# Tuning a nanobody against a YegP family protein

A glutamate stands out on one strand of the target, a YegP family protein from a Flavobacteriales bacterium: the starting nanobody meets it with a salt bridge, a hydrogen bond and close packing. All structures and outcomes here are computed predictions, with no laboratory measurements behind them.

Target: MSTFELFRDTNNDLCFQLKTASGKVLLTSEGFESKAEAEEAIERAVSLAPEARSYERSRSEEGHGFTLQSYDGEIVATGELFATTGERDKAIEAVKDNAEEAEVVGYDR

Starting nanobody: QVQLVESGGGSVQPGESLRLSCQASGRWDEIYSMAWYRQAPGKQRELVARIRSSGSKVYGDSAWGRFTISRDNTRNTVYLQMTSLNVEDTAVYYCNGEERPDENTGRPTRYWGRGTQVTVSS

Modelled complex:
């Protein structure tokens, strides 16, 4: 079962990650002040994930990456960095395949 | 308000170089991200390069290794140095600026220039 996992980062900001059933991280959000904000961002990610135009691909010295963005350009979440464009593009397909059915978990610890 | 004005577009042959400039007027210190996007006829607008106020840079897949983004904060200007141009680089190139997200809405204000045409043809 894929999940949107809520967790607090080292700055105590609430974040989400989309993970596959095996625990592979597909997306990581920025920090939010509240659970409500994080859950709204998850809903945006779910609505955007099927749309090819929601993904902006990029490259830097650290590797090949992508962001999931709203249509006005707001970054909703960021993908992992990969050594190849092929691996990056497979991760984009994994986001499309996993986001709709993912359960929201975590935070209540 | 910020206004963005692109310059430096034109016609060149394959293999040649071109330097685009984007000058911002207004609240330069509020702009944390500047970028170049391009749009060819019949295609969606795509990222060419982005530079953040930190100096970090990312590039679109087609620009990597050939194009360089840079900024000059004393002139409020962002540059795109394009080398090894080919016919697929023909497009209108747009400058984009982004302010930090508004703390009340969480959404950044974005500014777009009018664009500058780059044409690569033999």
């Amino acid at each position: 079962m894929s999940t949107f996992e809520l967790f607090r980062d080292t700055n105590n900001d609430l974040c989400f990650q989309l993970k596959t059933a095996s625990g592979k991280v597909l997306l990581t959000s920025e920090g939010f002040e509240s659970k409500a904000e994080a859950e709204e961002a998850i809903e945006r990610a779910v609505s955007l994930a099927p749309e090819a135009r929601s993904y902006e691909r990029s490259r830097s010295e650290e590797g090949h990456g992508f962001t999931l963005q709203s249509y006005d350009g707001e970054i909703v979440a960021t993908g992992e960095l990969f050594a190849t464009t092929g691996e990056r593009d497979k991760a984009i397909e994994a986001v499309k395949d996993n986001a709709e059915e993912a359960e929201v978990v975590g935070y209540d610890r | 308000q910020v206004q963005l004005v692109e310059s430096g577009g034109g016609s060149v042959q394959p293999g040649e170089s071109l330097r685009l400039s984007c000058q911002a007027s207004g609240r330069w210190d509020e702009i944390y991200s500047m970028a170049w996007y391009r749009q060819a006829p019949g295609k969606q607008r795509e990222l060419v390069a982005r530079i953040r106020s930190s100096g970090s840079k990312v590039y679109g897949d087609s620009a990597w290794g050939r194009f360089t983004i840079s900024r000059d904060n004393t002139r409020n200007t962002v540059y795109l140095q394009m080398t090894s141009l080919n016919v697929e680089d023909t497009a209108v190139y747009y400058c984009n600026g982004e302010e930090r997200p508004d703390e009340n809405t969480g959404r950044p204000t974005r500014y777009w220039g009018r664009g500058t045409q780059v044409t690569v043809s033999s």

Numbering runs sequentially along each chain and follows no antibody scheme. The glutamate is target Glu56, and its binder partners are Arg50 in the CDR2 loop and Tyr37 and Leu47 in the framework. Each step mutates the reference, the best design so far, and is compared with it.

## Step 1: Arg107Gln

Could Arg107Gln boost binding to the target? No, it is predicted to reduce binding.

Binder Arg107, in CDR3, forms a salt bridge with target Glu74. Glutamine can hydrogen-bond but has no charge, and the variant cannot be placed reliably on the target. The charge pair probably helps anchor the starting design, which remains the reference.

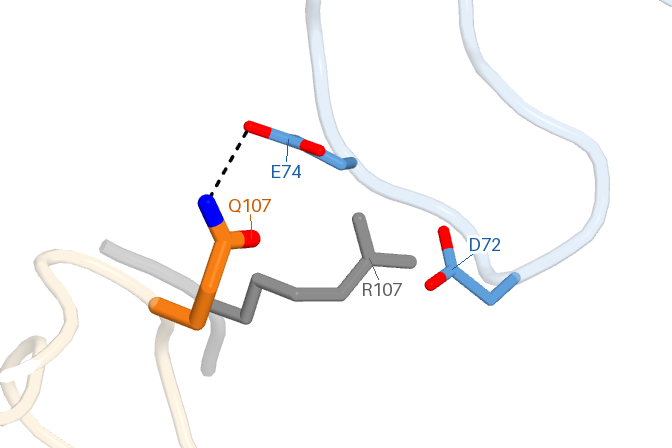
Arg107Gln near target Asp72 and Glu74, with the old side chain in gray, the new one in orange and target residues in blue. Throughout, dashed lines are the polar contacts of just the one model drawn; the text goes by what most predictions agree on, which may be fewer bonds.

## Step 2: Val58Ile + Tyr59Phe + Arg110Ser

Does the Val58Ile + Tyr59Phe + Arg110Ser variant bind less well than the reference? Yes, it is predicted to bind far less well.

In the binder's CDR2, Val58 rests against target Ser58, and Tyr59 makes a backbone-to-backbone hydrogen bond with target Arg59. In CDR3, Arg110 hydrogen-bonds to the backbone of target Asp72 and Gly73. The variant's position is uncertain, so the loss cannot be traced to any one contact.

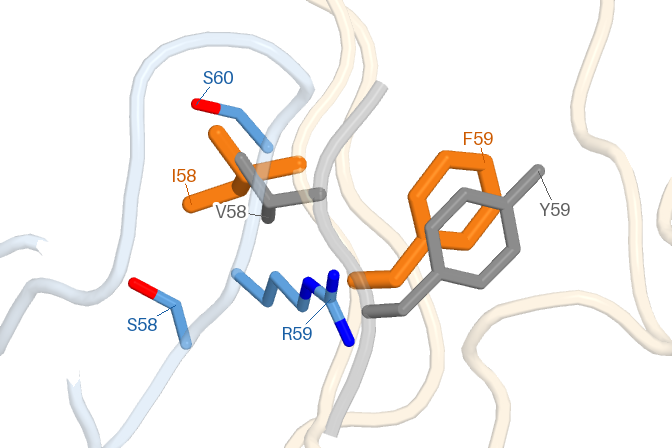
Val58Ile + Tyr59Phe beside target Ser58, Arg59 and Ser60.

## Step 3: Arg50Pro + Arg107Phe

Should you expect Arg50Pro + Arg107Phe to boost binding? No, expect a steep decline in predicted binding.

Neither replacement can keep the arginines' salt bridges, to target Glu56 and Glu74 respectively. Proline may also distort the binder's backbone, though there is no dependable model of the complex to inspect.

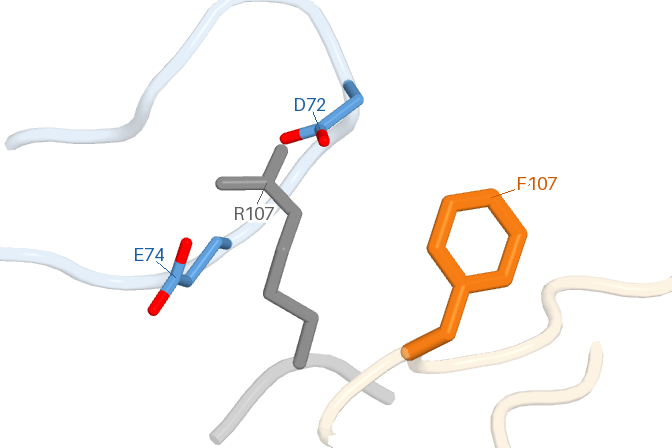
Arg107Phe near target Asp72 and Glu74, with the variant overlaid on the reference pose.

## Step 4: Arg50Phe + Lys57Leu

Is Arg50Phe + Lys57Leu expected to increase affinity? No; a large decrease is expected.

Both mutations trade a positive CDR2 side chain for a hydrophobic one, and no clear binding arrangement emerges. Binder Lys57 only grazes target Ser60, so losing the salt bridge from Arg50 to target Glu56 seems the likelier cause, although this step cannot separate them.

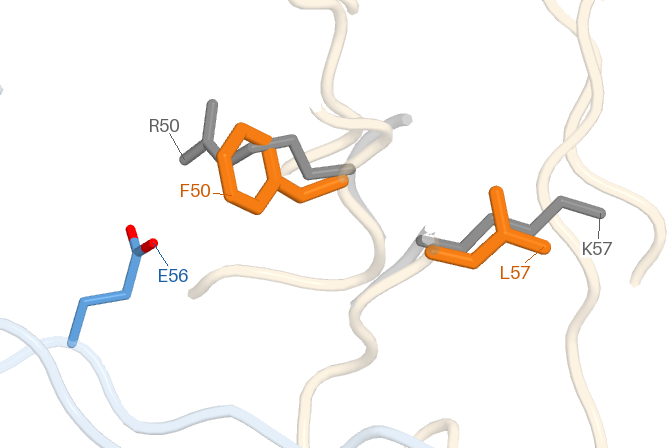
Arg50Phe + Lys57Leu overlaid on the reference pose, with target Glu56.

## Step 5: Arg50Gln + Val58Leu + Tyr59Phe

What does Arg50Gln + Val58Leu + Tyr59Phe do to affinity? It reduces the computed affinity.

Glutamine keeps binder position 50 polar but offers target Glu56 no opposite charge. The other mutations alter residues lying along target Ser58 and Arg59. With the variant's placement in doubt, any of them could contribute.

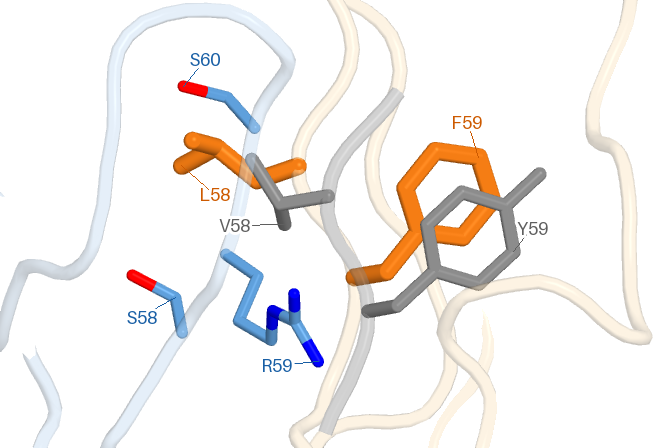
Val58Leu + Tyr59Phe beside target Ser58, Arg59 and Ser60.

## Step 6: Tyr59Arg + Arg107Lys

Does Tyr59Arg + Arg107Lys weaken or strengthen the association? It is predicted to weaken it.

The binder's new arginine sits where its backbone pairs with target Arg59, perhaps bringing like charges together. Lysine at binder position 107 keeps the charge but has less reach toward target Glu74. Both explanations are tentative, because the variant has no trustworthy pose.

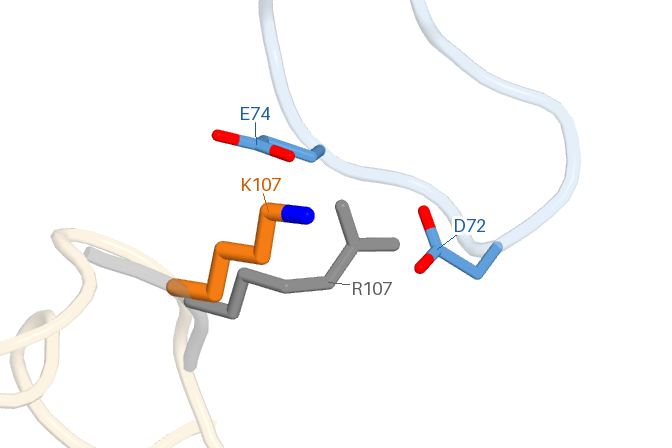
Arg107Lys overlaid on the reference pose, near target Asp72 and Glu74.

## Step 7: Val58Leu + Pro108Val + Arg110Val

Could Val58Leu + Pro108Val + Arg110Val boost binding? No, predicted binding stays about level.

Binder Leu58 leans on target Ser58 as valine does. Val110 gives up the arginine's hydrogen bonds and only brushes target Asp72 and Gly73, while Val108 gains a faint touch on target Glu74. Elsewhere in CDR3, Pro101 meets target Glu30 and Asn104 pairs backbones with target Glu33, possibly offsetting the loss. The starting design remains the reference.

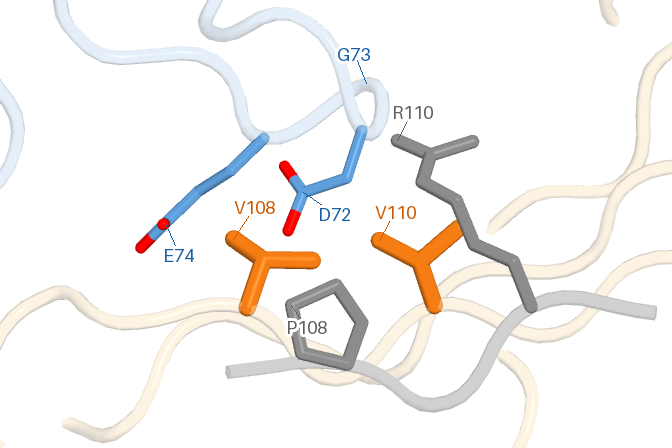
Pro108Val + Arg110Val beside target Asp72, Gly73 and Glu74.

## Step 8: Val58Ser

Does the Val58Ser variant bind less well than the reference? No, it is predicted to bind better.

Valine's packing against target Ser58 gives way to light contact with target Ser58, Arg59 and Ser60. Binder Asp61 now rests on target Arg59, while binder Trp64 leaves target Glu61. A small polar side chain may sit comfortably on this polar strand, but the contacts do not clearly explain the gain. This variant becomes the reference.

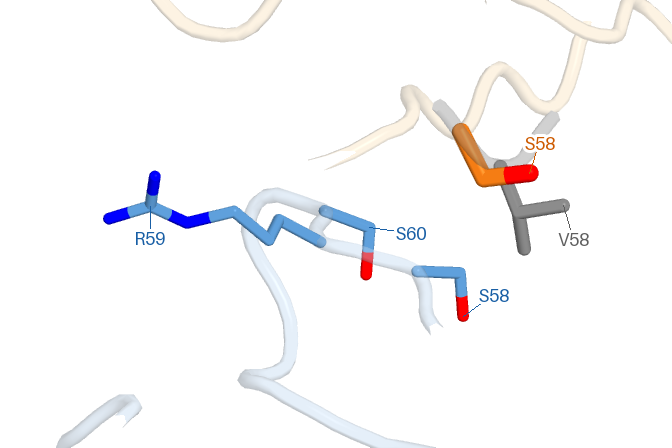
The binder's Val58Ser opposite target Ser58, Arg59 and Ser60.

## Step 9: Arg50Asp + Ser58Asp

Should you expect Arg50Asp + Ser58Asp to boost binding? No, a large decline is predicted.

Binder Asp50 puts a negative charge where arginine pairs with target Glu56, and Asp58 adds another in place of the lightly touching serine. Repulsion from this acidic site is plausible, although the complex cannot be modelled with confidence.

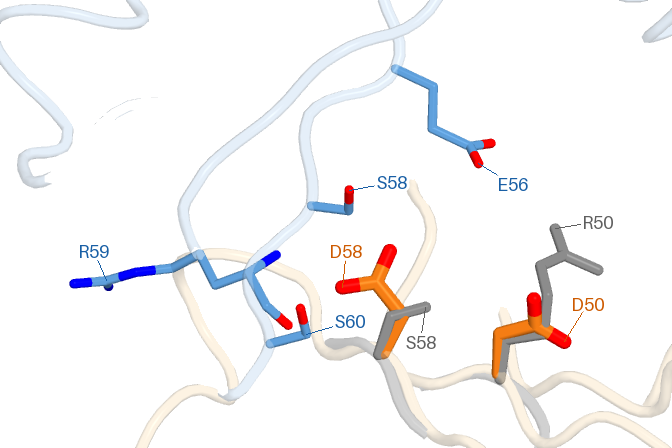
Arg50Asp + Ser58Asp overlaid on the reference pose, with target Glu56, Ser58, Arg59 and Ser60.

## Step 10: Tyr32Arg + Asn104Arg + Arg110Val

Is Tyr32Arg + Asn104Arg + Arg110Val expected to increase affinity? Yes, a large increase is expected.

The binder shifts on the target. In CDR1, Arg32 reaches target Glu30, whereas the tyrosine has no steady partner. Val110 exchanges the arginine's hydrogen bonds for packing against target Gly73 and Glu74. Binder position 104 makes no lasting contact before or after.

In the new pose, binder Arg52 forms a salt bridge with target Glu30 and a hydrogen bond with target Thr78, and binder Arg50 lies against target Ile75. Binder Gln44 parts from target Arg53, and binder Asp61 from target Arg59 and Arg88. The shift may match arginines to the acidic surface better, but no single mutation can take the credit. All three carry forward.

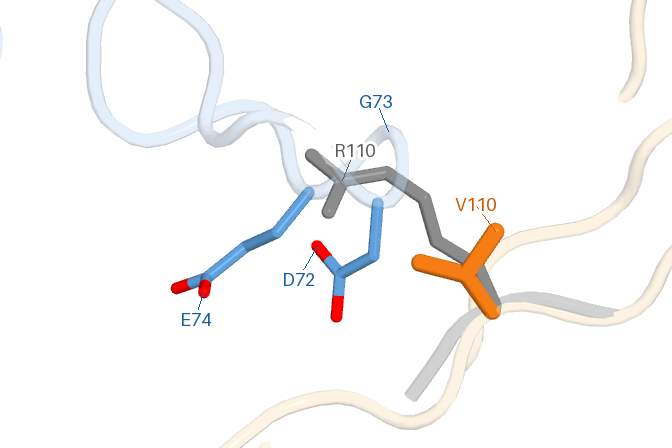
Arg110Val near target Asp72, Gly73 and Glu74, with the old binder overlaid on the new pose.

## Step 11: Ser58Tyr + Glu98Asn

What does Ser58Tyr + Glu98Asn do to affinity? It raises the predicted affinity.

Binder Tyr58 presses against target Ser60, which the serine only skims. In CDR3, Glu98 lies against target Glu74, a like charge. Asn98 keeps its hydrogen bond to the backbone of target Ile75, adds one to the backbone of target Gly73 and packs against Ile75. Removing the charge may help, as may the larger residue at position 58.

Binder Arg45 also gains a hydrogen bond to the backbone of target Tyr71, while binder Arg32 and Glu103 lose packing against target Glu30 and Glu33 respectively. Both mutations join the reference.

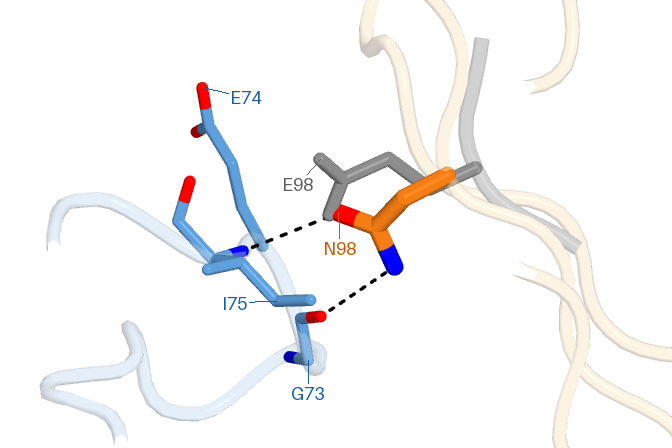
Glu98Asn beside target Gly73, Glu74 and Ile75.

## Step 12: Tyr58Glu + Asn98Ile

Does Tyr58Glu + Asn98Ile weaken or strengthen the association? It weakens the modelled association.

Binder Glu58 hydrogen-bonds to target Ser58 in place of the tyrosine's contact with target Ser60. Ile98 still touches target Ile75, but the hydrogen bonds to the target backbone disappear, as do those from binder Arg45 and Trp112 to target Tyr71 and Asp72. These losses probably outweigh the new bond.

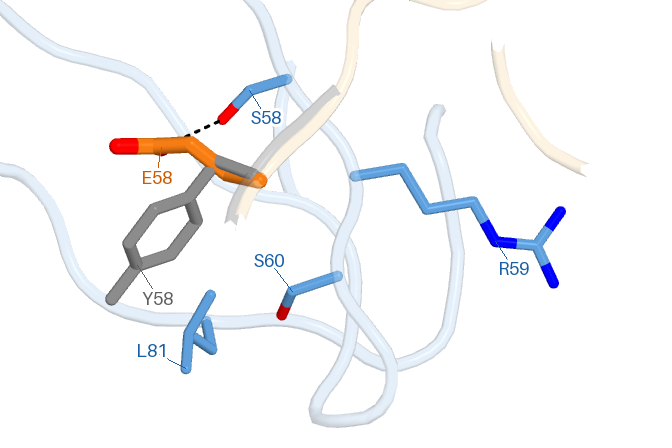
Tyr58Glu with target Ser58, Arg59, Ser60 and Leu81.

## Step 13: Arg50His + Tyr58Phe

Could Arg50His + Tyr58Phe boost binding? No, it is predicted to reduce binding.

Binder Phe58 preserves the packing against target Ser60. His50, shorter than arginine and mostly neutral, loses the salt bridge to target Glu56 and scarcely reaches target Ile75. Binder Tyr37 also leaves Glu56 for target Gln69. The contacts suggest position 50 as the main cause.

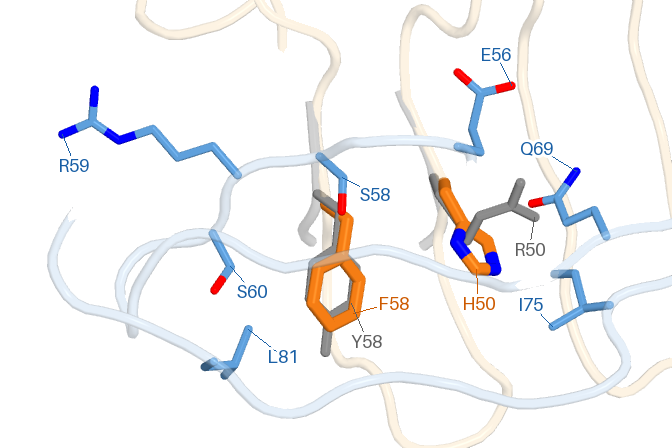
Arg50His + Tyr58Phe among target residues including Glu56, Ser60, Gln69 and Ile75.

## Step 14: Trp28Leu + Asn98Ile + Arg100Leu

Does the Trp28Leu + Asn98Ile + Arg100Leu variant bind less well than the reference? Yes, far less well in the prediction.

Binder Ile98 again forfeits the hydrogen bonds to target Gly73 and Ile75. Leu100 loses the arginine's faint contact with target Asp13 and Glu33, and neighbouring Pro101 comes off target Phe32. Position 28, in CDR1, has no steady target contact either way, so any effect there is probably indirect, perhaps through loop shape.

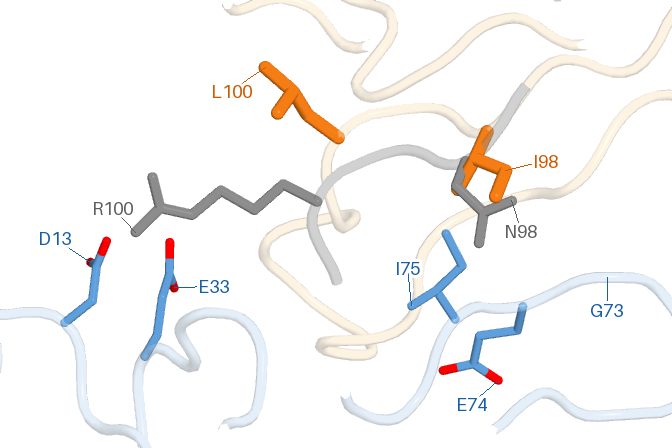
Asn98Ile + Arg100Leu with target Asp13, Glu33, Gly73, Glu74 and Ile75.

## Step 15: Arg32Lys + Tyr59Val

Should you expect Arg32Lys + Tyr59Val to boost binding? No, expect a sharp decline in computed binding.

In the reference, binder Arg32 forms a salt bridge with target Glu30, which lysine hardly touches despite carrying the same charge. Val59 keeps the backbone bond to target Arg59, and binder Pro101 and Glu103 gain packing against target Glu30 and Glu33. The lost bridge may matter, as may the missing tyrosine ring, but the contacts do not fully explain so large a drop.

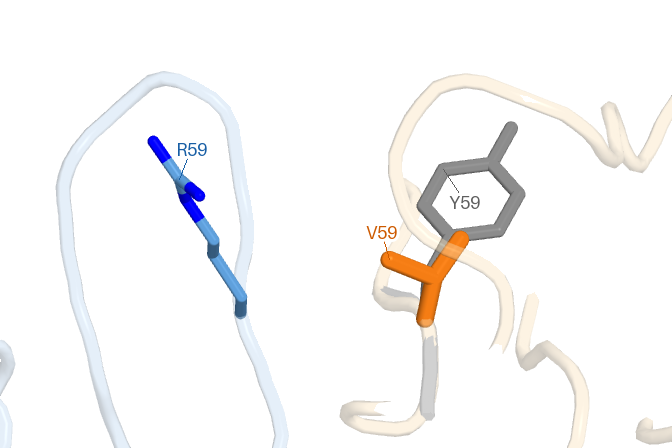
The binder's Tyr59Val opposite target Arg59.

## Step 16: Arg50Tyr + Pro101Lys

Is Arg50Tyr + Pro101Lys expected to increase affinity? No; a large decrease is expected.

Binder Tyr50 lies against target Thr67 and Ile75 and hydrogen-bonds to Thr78, but target Glu56 loses both its salt bridge and its contacts with binder Tyr37. Lys101 meets target Glu37 instead of the proline's partner, Phe32. Binder Arg107 gains a salt bridge to target Asp72, while binder Asn98 loses its packing against target Ile75. The new contacts apparently cannot replace the old.

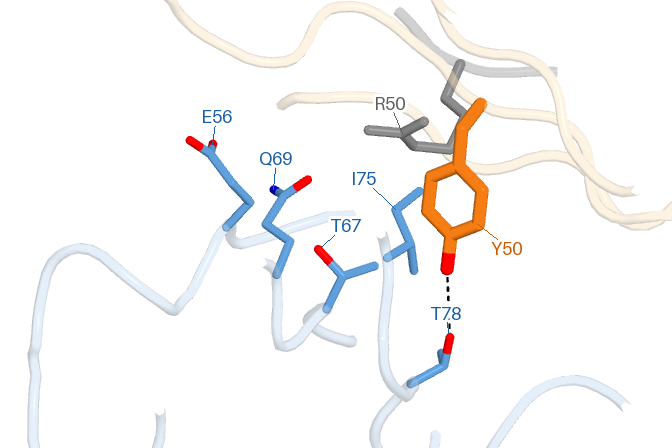
Arg50Tyr with target Glu56, Thr67, Gln69, Ile75 and Thr78.

## Step 17: Arg50Phe + Tyr59Val + Arg100Lys

What does Arg50Phe + Tyr59Val + Arg100Lys do to affinity? It greatly reduces the predicted affinity.

Binder Phe50 settles against target Thr67 and Ile75 but cannot pair with Glu56, and binder Tyr37 again turns to target Gln69. Val59 retains its backbone bond. Lys100 gains a salt bridge to target Glu33, and the backbone of binder Leu47 hydrogen-bonds to target Glu56, yet these seem too little to compensate.

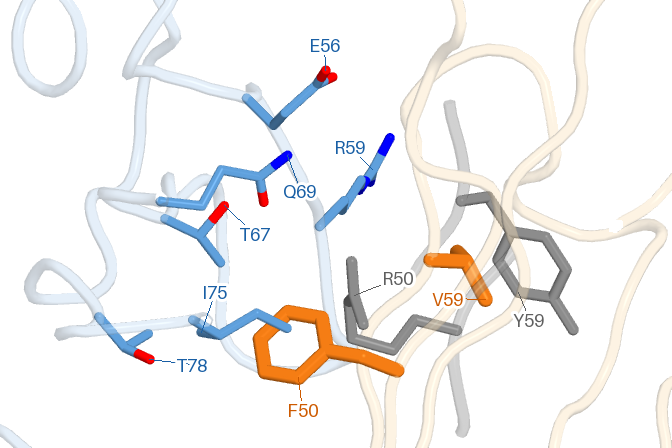
Arg50Phe + Tyr59Val among target residues including Glu56, Arg59, Thr67 and Ile75.

## The resulting design

The best design is the reference from step 11, predicted to bind far better than the start and modelled with a confident interface. It carries Tyr32Arg + Val58Tyr + Glu98Asn + Asn104Arg + Arg110Val.

Final nanobody: QVQLVESGGGSVQPGESLRLSCQASGRWDEIRSMAWYRQAPGKQRELVARIRSSGSKYYGDSAWGRFTISRDNTRNTVYLQMTSLNVEDTAVYYCNGNERPDERTGRPTVYWGRGTQVTVSS

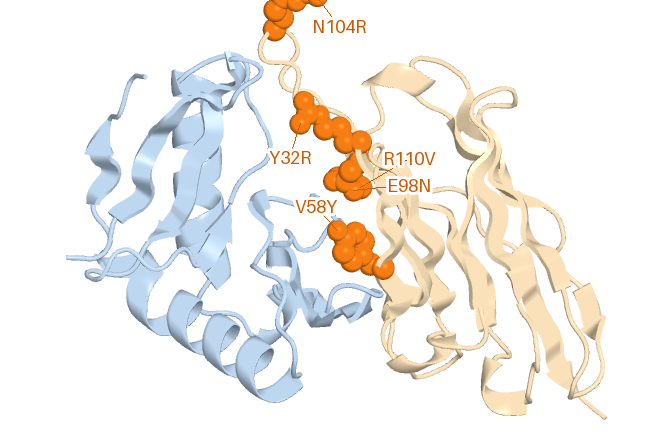
The whole final complex, with the target in pale blue, the binder in pale orange and side chains that differ from the start as orange spheres.

## What this target wants from a binder

The predictions favor arginines facing the target's glutamates. Binder Arg50, supported by Tyr37 and Leu47, holds target Glu56, while binder Arg32 and Arg52 pair with target Glu30. Every variant lacking Arg50 fares worse, though each also carries other mutations. Binder Arg107 matters in the starting pose but is not among the final design's main contacts.

They also favor hydrogen bonds to the target's backbone: a neutral, polar Asn98 for target Gly73 and Ile75, with further bonds from binder Arg45, Tyr59 and Trp112. Packing comes from binder Tyr58 and Trp64 around target Ser60, Pro101 at target Phe32, and a compact Val110 at target Gly73 and Glu74.

The predictions disfavor acidic residues at binder positions 50 and 58, aromatic rings at 50, isoleucine at 98, lysine at 32 and replacements for Tyr59, although all of these warnings rest on combined mutations.